The target is YjbR, a putative cytoplasmic protein from bacteria, and the binder is a nanobody of 119 residues.

Target sequence, possibly a single domain of the protein: MFFKIGGKIFMLSSELRGVPFINLKSDPQKSLLNQQIYPSIKPGYHMNKKHWISVYPGEEISEALLRDLINDSWNLVVDGLAKRDQKRLRPDSTVNQ

Starting nanobody: EVQLVESGGGVVQPGGSLRLSCAASGSTSSIFITYWYRQAAGIERELIATINSNGSTHYVDSVKGRFTISRDNSENTMYLQMNSLRAEDTGLYYCAADTAKLFIVKHYWGQGTLVTVSS

A model of the two together, with the target as the first chain:
């Protein structure tokens, strides 16, 4: 199952040989660190392995950690959607978000 | 299971304002991302705004500066404040939500509320 923002995938839910996993976008340095710390976090399955991780079930994967990883992926994809010409960026006169 | 019900749609003149609500019920504690989409006649549903569990927001360029997504701290209702409405904003507006509980992730849709911007 694919989860998208602006036509770009930020999360994929699937199974490998009956084992569920979630693919998430991740910063390359943070990805490598998490893979060293958490046995259930691996390079992205069928994804760019530099920018994607696969998270499998494991006792070390708390609900809070999983939510943080999902939010990180969301932010990375959303930041990529903000493709604006920085030379022409002006403050908007409306209320900021 | 989560159910989403939109409200607040109606008829408004160009330049006017509307506030849409999206009330969530069911297993609402698992909701972590919410969205507003709109669909004009003959066009695919398009994302217009989203807010994550940390309160970070994103808007498409066509609504940026005019629309504001927000969430009640009670976590069961999301809002879309729409200002400076234009004829091209006419359409059916849907809220959507993503839930995550451990490795069970799902996406839910509301039924939609109609917004008509006309003289």

The site spans strands bearing YjbR's Phe3, Phe10, Met11 and Ile22, a loop around Tyr56 and Pro57, and a helical face that includes Leu66, Ile70, Asn71 and Trp74. The nanobody's CDR3 lies against the strands and loop, CDR2 follows the helical face, and CDR1 reaches both strand and helix. Numbering is sequential along each chain and follows no antibody scheme.

All structures and effects on binding here are computed predictions, not measurements. Each candidate is made from the parent, the best design so far, and its substitutions are carried forward only if it outranks that parent.

## Candidate 1: Y35S+V105Y

Tyr35 in CDR1 grazes target Lys4, Ile5 and Phe10, while Val105 in CDR3 rests on target Phe3, Met11 and Ser13. Once Y35S+V105Y is made, the predicted interaction is undermined. Ser35 has no steady contact, Tyr105 adds target Ile22, and the nanobody shifts, taking its Leu47 off target Ile5. Either substitution could be responsible.

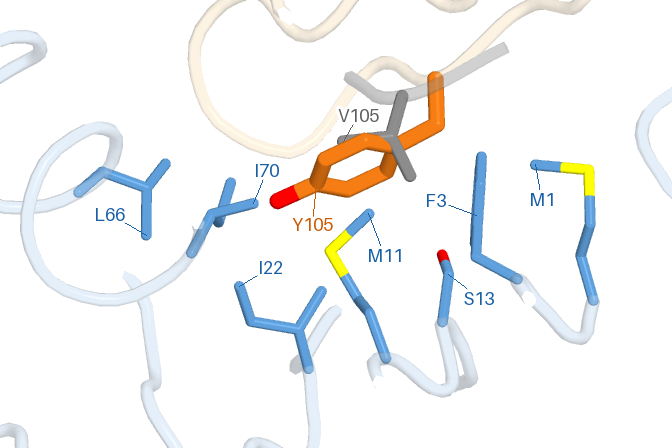
V105Y is shown with the old side chain in gray, the new one in orange, and target residues including Phe3, Met11, Ser13 and Ile22 in blue. Here and below, any dashes link polar atoms that lie close in one sampled model; the text counts only contacts that most of the models share.

## Candidate 2: T57L

Thr57 in CDR2 only brushes target Trp74. The T57L variant's predicted affinity is roughly maintained. Leucine stays just as peripheral, which may explain why the extra hydrophobic surface makes little difference.

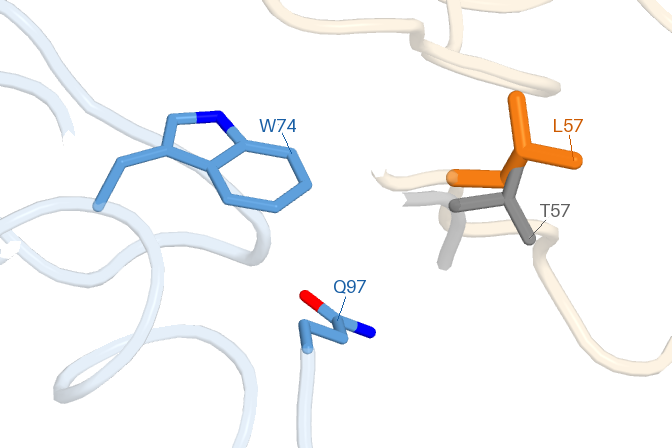
T57L is shown with target Trp74 and Gln97.

## Candidate 3: I51Y

Here I51Y is examined, at a CDR2 position in marginal contact with target Trp74. Modelled binding is essentially unaffected. Tyr51 has no lasting target contact, and the hydrogen bond to target Asn71 passes from the nanobody's Ser53 to its Asn52, apparently an even exchange.

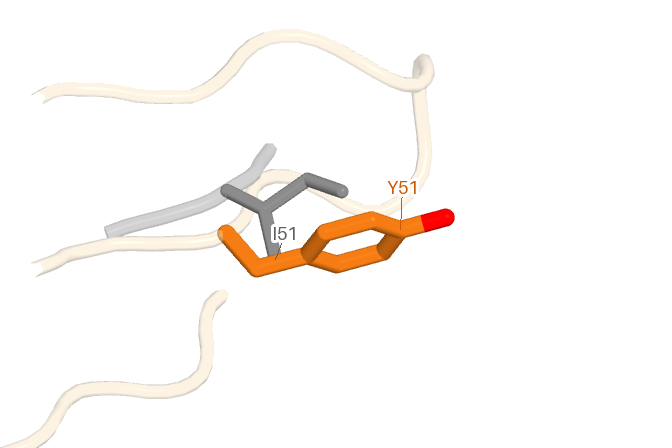
I51Y is shown with no target residue close enough to draw.

## Candidate 4: L102I

Leu102 in CDR3 lies against target Glu63. Once L102I is made, the predicted interaction is severely undermined, and the nanobody can no longer be placed reliably. Isoleucine branches closer to the backbone than leucine and might disturb the loop's shape, but there are no dependable contacts to confirm this.

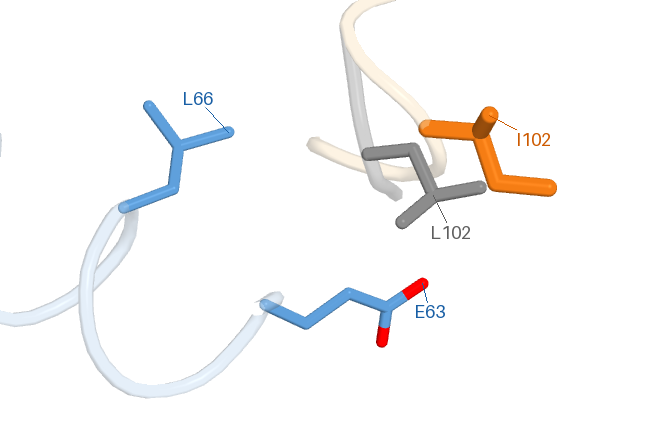
L102I is shown beside target Glu63 and Leu66.

## Candidate 5: D98E

Asp98 in CDR3 sits against target Phe3. The D98E variant's computed affinity decreases. Glutamate keeps that contact, while others rearrange: the nanobody's Phe32 gains target Met11, and its His58 replaces Leu47 on target Ile5. With the charge unchanged, the added length is the likely cost.

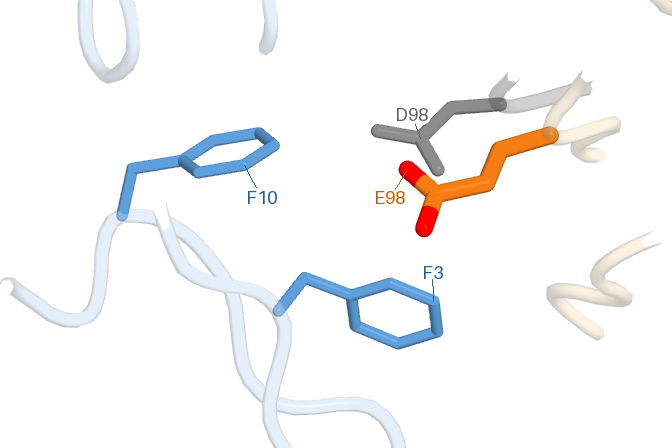
D98E is shown with target Phe3 and Phe10.

## Candidate 6: F103Y

Here F103Y is examined, altering a CDR3 ring that nestles among target Ile22, Val55, Tyr56, Pro57 and Ile61. Predicted binding is about the same. Tyrosine gives up target Ile22 and Val55 but gains Pro20 and a hydrogen bond to the backbone of Gly58, so the new contacts plausibly offset the lost packing.

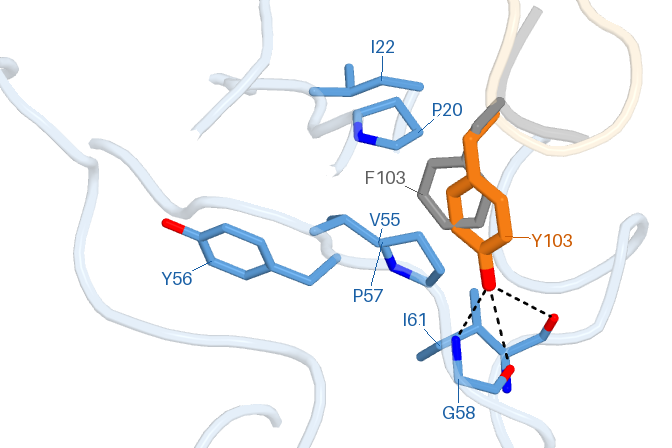
F103Y is shown among target Pro20, Ile22, Val55, Tyr56, Pro57, Gly58 and Ile61.

## Candidate 7: F103Y+K106L

This candidate alters Phe103, beside the target's Tyr56 and Pro57, and Lys106, which skims target Phe3. Once F103Y+K106L is made, the modelled interaction is greatly weakened, with no trustworthy placement of the nanobody. Since F103Y alone is tolerated, the fault probably lies with K106L or the pairing. The lysine's faint contact does not explain so large a loss.

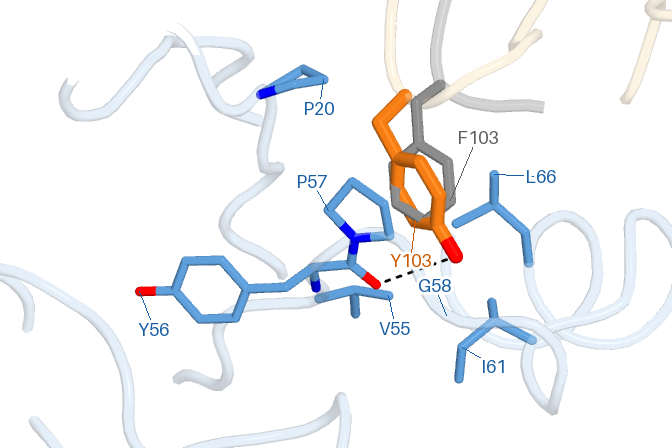
F103Y, one substitution of the pair, is shown with target residues including Pro20, Tyr56, Pro57 and Leu66.

## Candidate 8: A100L

Ala100 in CDR3 scarcely reaches target Arg67 and Ile70. The A100L variant's predicted affinity increases. Leucine settles against target Leu66, and the nanobody's His58 gains contact with target Trp74. The larger side chain probably covers hydrophobic helix surface that alanine leaves open. This candidate becomes the parent.

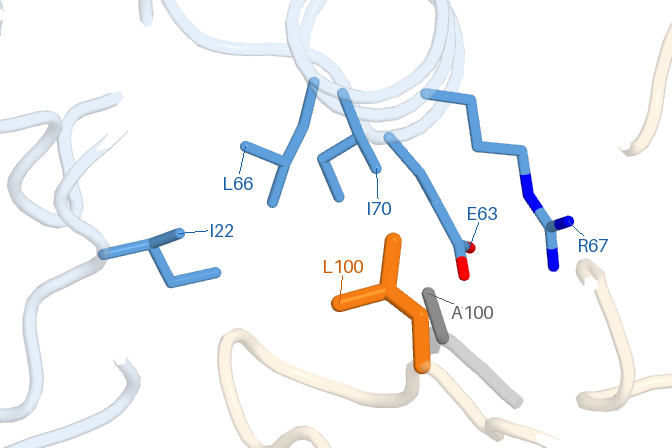
A100L is shown with target Ile22, Glu63, Leu66, Arg67 and Ile70.

## Candidate 9: I33M+D98S

Here I33M+D98S is examined, where Ile33 in CDR1 contacts target Phe10 and Trp74, and Asp98 meets target Phe3. Computed binding is diminished. Methionine keeps both aromatic partners, but serine hardly reaches Phe3, and other contacts lapse, including that of the nanobody's Phe103 with target Val55. This pair alone cannot apportion the loss.

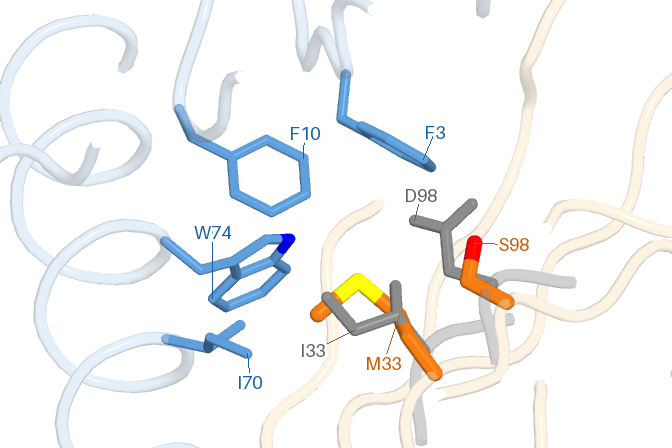
I33M+D98S is shown with target Phe3, Phe10, Ile70 and Trp74.

## Candidate 10: V105F

In the current parent, Val105 touches target Phe3, Met11, Ser13 and Ile22. Once V105F is made, the predicted interaction is undermined. The ring keeps these partners and adds Ile70, but the nanobody's Ile33, Leu47 and His58 lose target Trp74, Ile5 and Leu81 respectively. Bulk here may lever other parts of the interface apart, consistent with the earlier candidate containing V105Y.

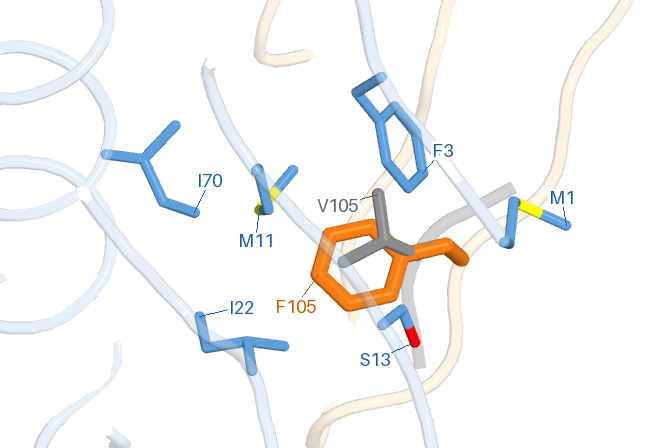
V105F is shown with target Met1, Phe3, Met11, Ser13, Ile22 and Ile70.

## Candidate 11: S56I+F103A

Ser56 in CDR2 lies on target Trp74, and Phe103 sits among target Pro20, Val55, Tyr56, Pro57, Ile61 and Leu66. The S56I+F103A variant's expected affinity falls steeply, and no reliable binding arrangement emerges. Removing so well enclosed a ring is a plausible cause, although neither substitution is tested alone.

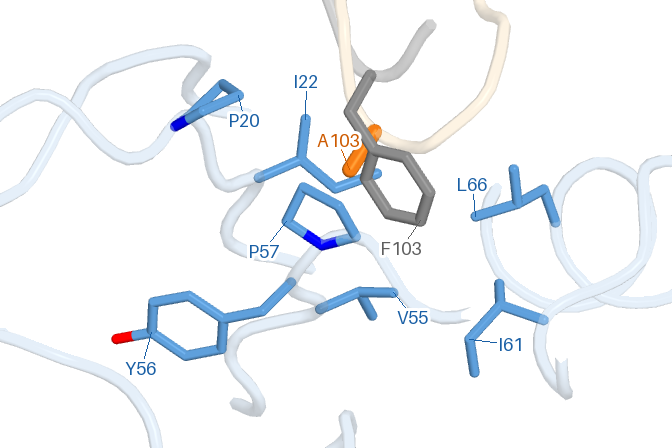
F103A is shown with target residues including Val55, Tyr56, Pro57 and Ile61.

## Candidate 12: N52E

Here N52E is examined, replacing a CDR2 asparagine that leans on target Trp74. Predicted binding is sharply diminished. Glutamate still meets the tryptophan, but neighbouring Ser53 loses its hydrogen bond to target Asn71. A longer, charged side chain may be hard to accommodate so close to the helix.

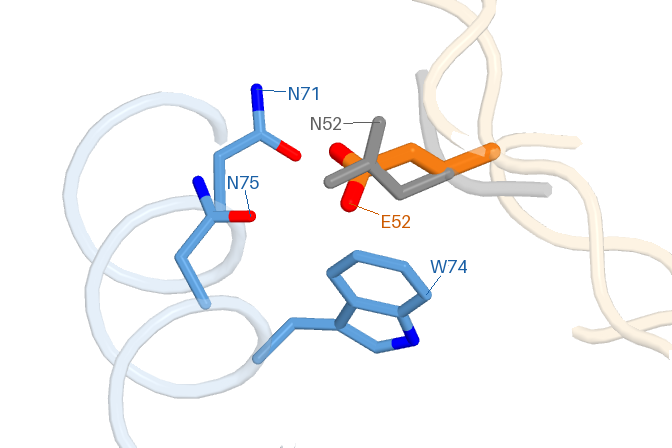
N52E is shown with target Asn71, Trp74 and Asn75.

## Candidate 13: I33M

The nanobody's Ile33 bridges target Phe10 and Trp74. Once I33M is made by itself, the modelled interaction is weakened, so it may account for some of the loss with I33M+D98S. The contacts are unchanged and offer no explanation, though flexible methionine may fit less snugly than branched isoleucine.

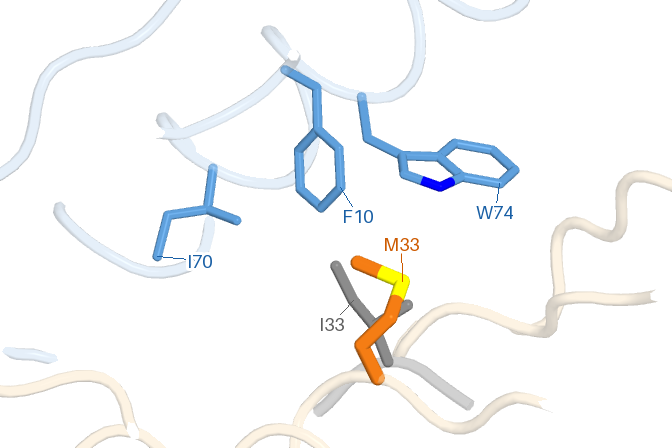
I33M is shown with target Phe10, Ile70 and Trp74.

## Candidate 14: Y35L

The parent's Tyr35 makes only glancing contact with target Lys4 and Phe10. The Y35L variant's predicted affinity decreases greatly. Leucine holds no steady target contact, but so little is lost directly that the tyrosine may instead matter by supporting the nanobody's own loops. That would also fit the decline with Y35S+V105Y.

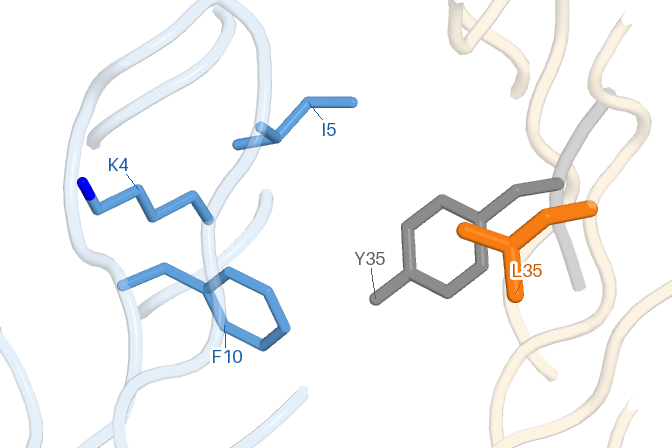
Y35L is shown with target Lys4, Ile5 and Phe10.

## Candidate 15: I104T

Here I104T is examined, at a CDR3 position that just grazes target Pro20. Computed binding is largely unaffected. Threonine has no persistent target contact, while the nanobody's Leu100 gains target Arg67 and Ile70 and its Val105 loses target Ser13. Position 104 seems to contribute little directly.

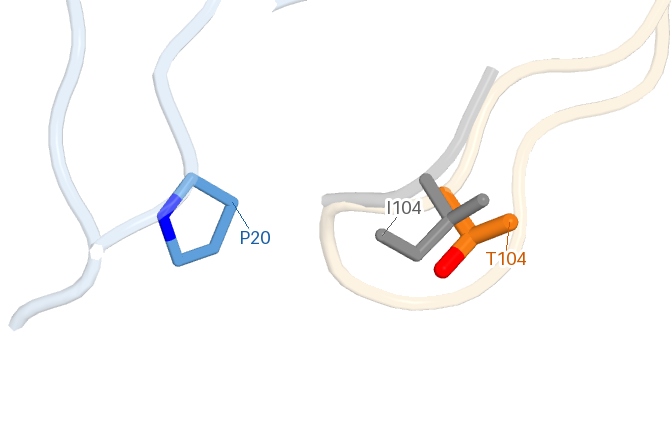
I104T is shown beside target Pro20.

## Candidate 16: D98M

The parent's Asp98 rests on target Phe3. Once D98M is made, the predicted interaction is undermined. Methionine reaches target Met11 as well as Phe3, but the nanobody's Ile33 loses target Trp74. As with glutamate, a longer side chain may unsettle the neighbouring loop even as new contacts form.

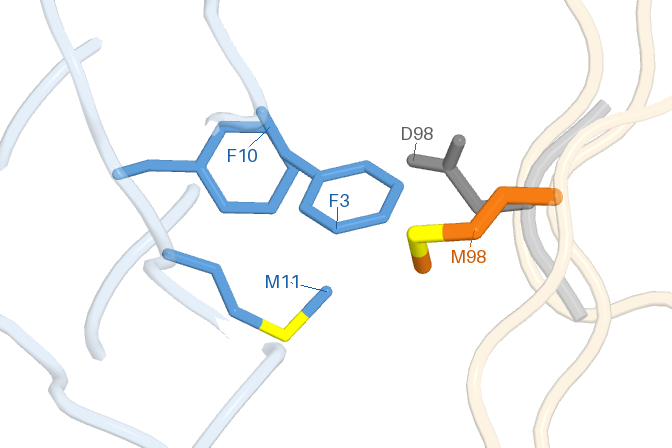
D98M is shown with target Phe3, Phe10 and Met11.

## Candidate 17: S53G

Ser53 in CDR2 forms a hydrogen bond with target Asn71. The S53G variant's modelled affinity increases. Glycine bonds to Asn71 through its backbone, and the nanobody's Asn54 now lies against and hydrogen-bonds to the same residue, although His58 loses target Leu81. Dropping the side chain probably lets the loop sit closer to the helix. This candidate becomes the parent, retaining A100L.

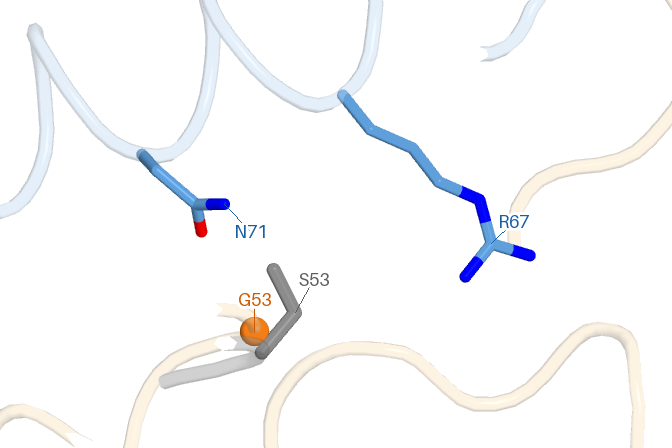
S53G is shown with target Arg67 and Asn71.

## Candidate 18: F32I+S56R

Here F32I+S56R is examined, where Phe32 in CDR1 contacts target Ile70 and Ser56 contacts target Trp74. Predicted binding is enhanced. Ile32 touches target Arg67 as well as Ile70. Arg56 stays on target Trp74 and adds a hydrogen bond to Asn75 and a salt bridge with Asp79. Arginine's long stem and charged tip appear well suited to an aromatic ring near an acid, but either substitution could supply the gain. Both are carried forward.

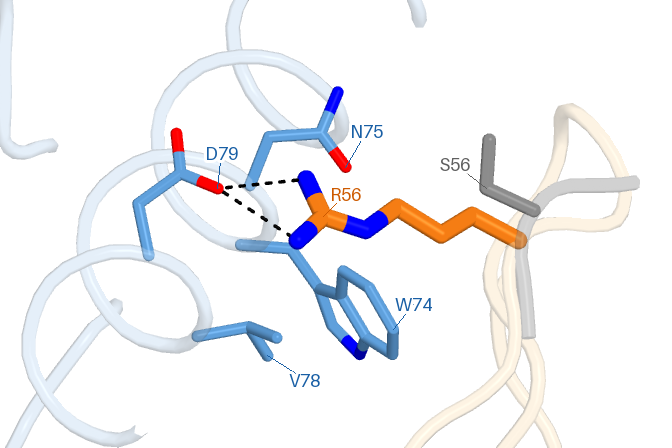
S56R is shown with target Trp74, Asn75, Val78 and Asp79.

## Candidate 19: N52F

The parent's Asn52 now hydrogen-bonds to target Asn75 while touching Trp74. Once N52F is made, the computed interaction is weakened. The ring contacts target Ile70, Asn71 and Trp74, but the Asn75 bond disappears, as does the bond from the nanobody's Gly53 to target Asn71. As with N52E, a larger residue seems to disrupt the close polar fit of CDR2.

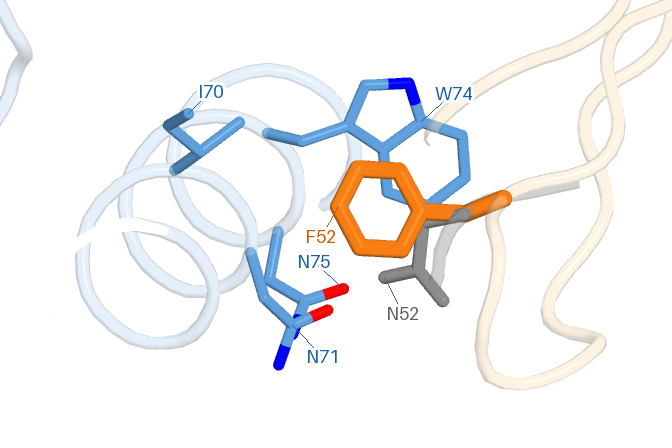
N52F is shown with target Ile70, Asn71, Trp74 and Asn75.

## The best design and what the target wants

The best design is candidate 18, which carries F32I+S53G+S56R+A100L and is predicted to bind far better than the starting nanobody.

Its sequence: EVQLVESGGGVVQPGGSLRLSCAASGSTSSIIITYWYRQAAGIERELIATINGNGRTHYVDSVKGRFTISRDNSENTMYLQMNSLRAEDTGLYYCAADTLKLFIVKHYWGQGTLVTVSS

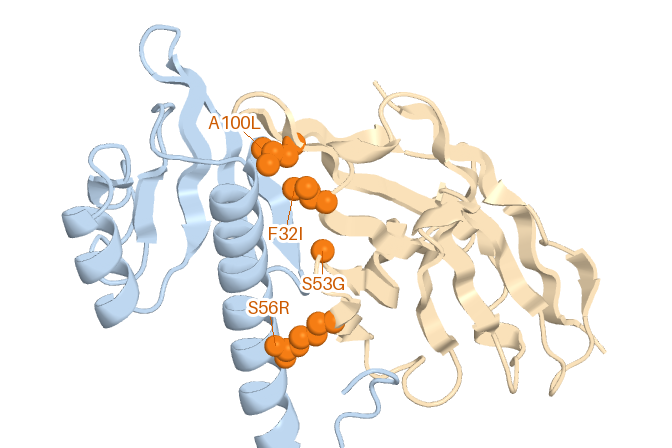
The whole final complex is shown with the target in pale blue, the nanobody in pale orange, and side chains that differ from the start as orange spheres.

Along the target's helix, the predictions favor a close, polar CDR2. The binder's Asn52, Gly53 and Asn54 supply hydrogen bonds to target Asn75 and Asn71. Its Arg56 reaches across target Trp74 to Asp79 and its Ile32 meets target Arg67 and Ile70, though these two are supported only as a pair. At binder position 33, isoleucine is preferred to methionine against target Phe10 and Trp74.

In CDR3, the predictions favor hydrophobic side chains of matched size: leucine at 100 against target Leu66, an aromatic ring at 103 beside target Tyr56 and Pro57, and compact valine at 105 over target Phe3 and Met11. Phenylalanine and tyrosine serve about equally at 103. Binder positions 51, 57 and 104 each tolerate the one substitution tried.

The predictions disfavor larger side chains at binder positions 52, 98 and 105, even when they add contacts. They also argue for keeping the binder's Tyr35, Leu102 and probably Lys106, whose modest target contacts give little warning of the large predicted losses that accompany their replacement.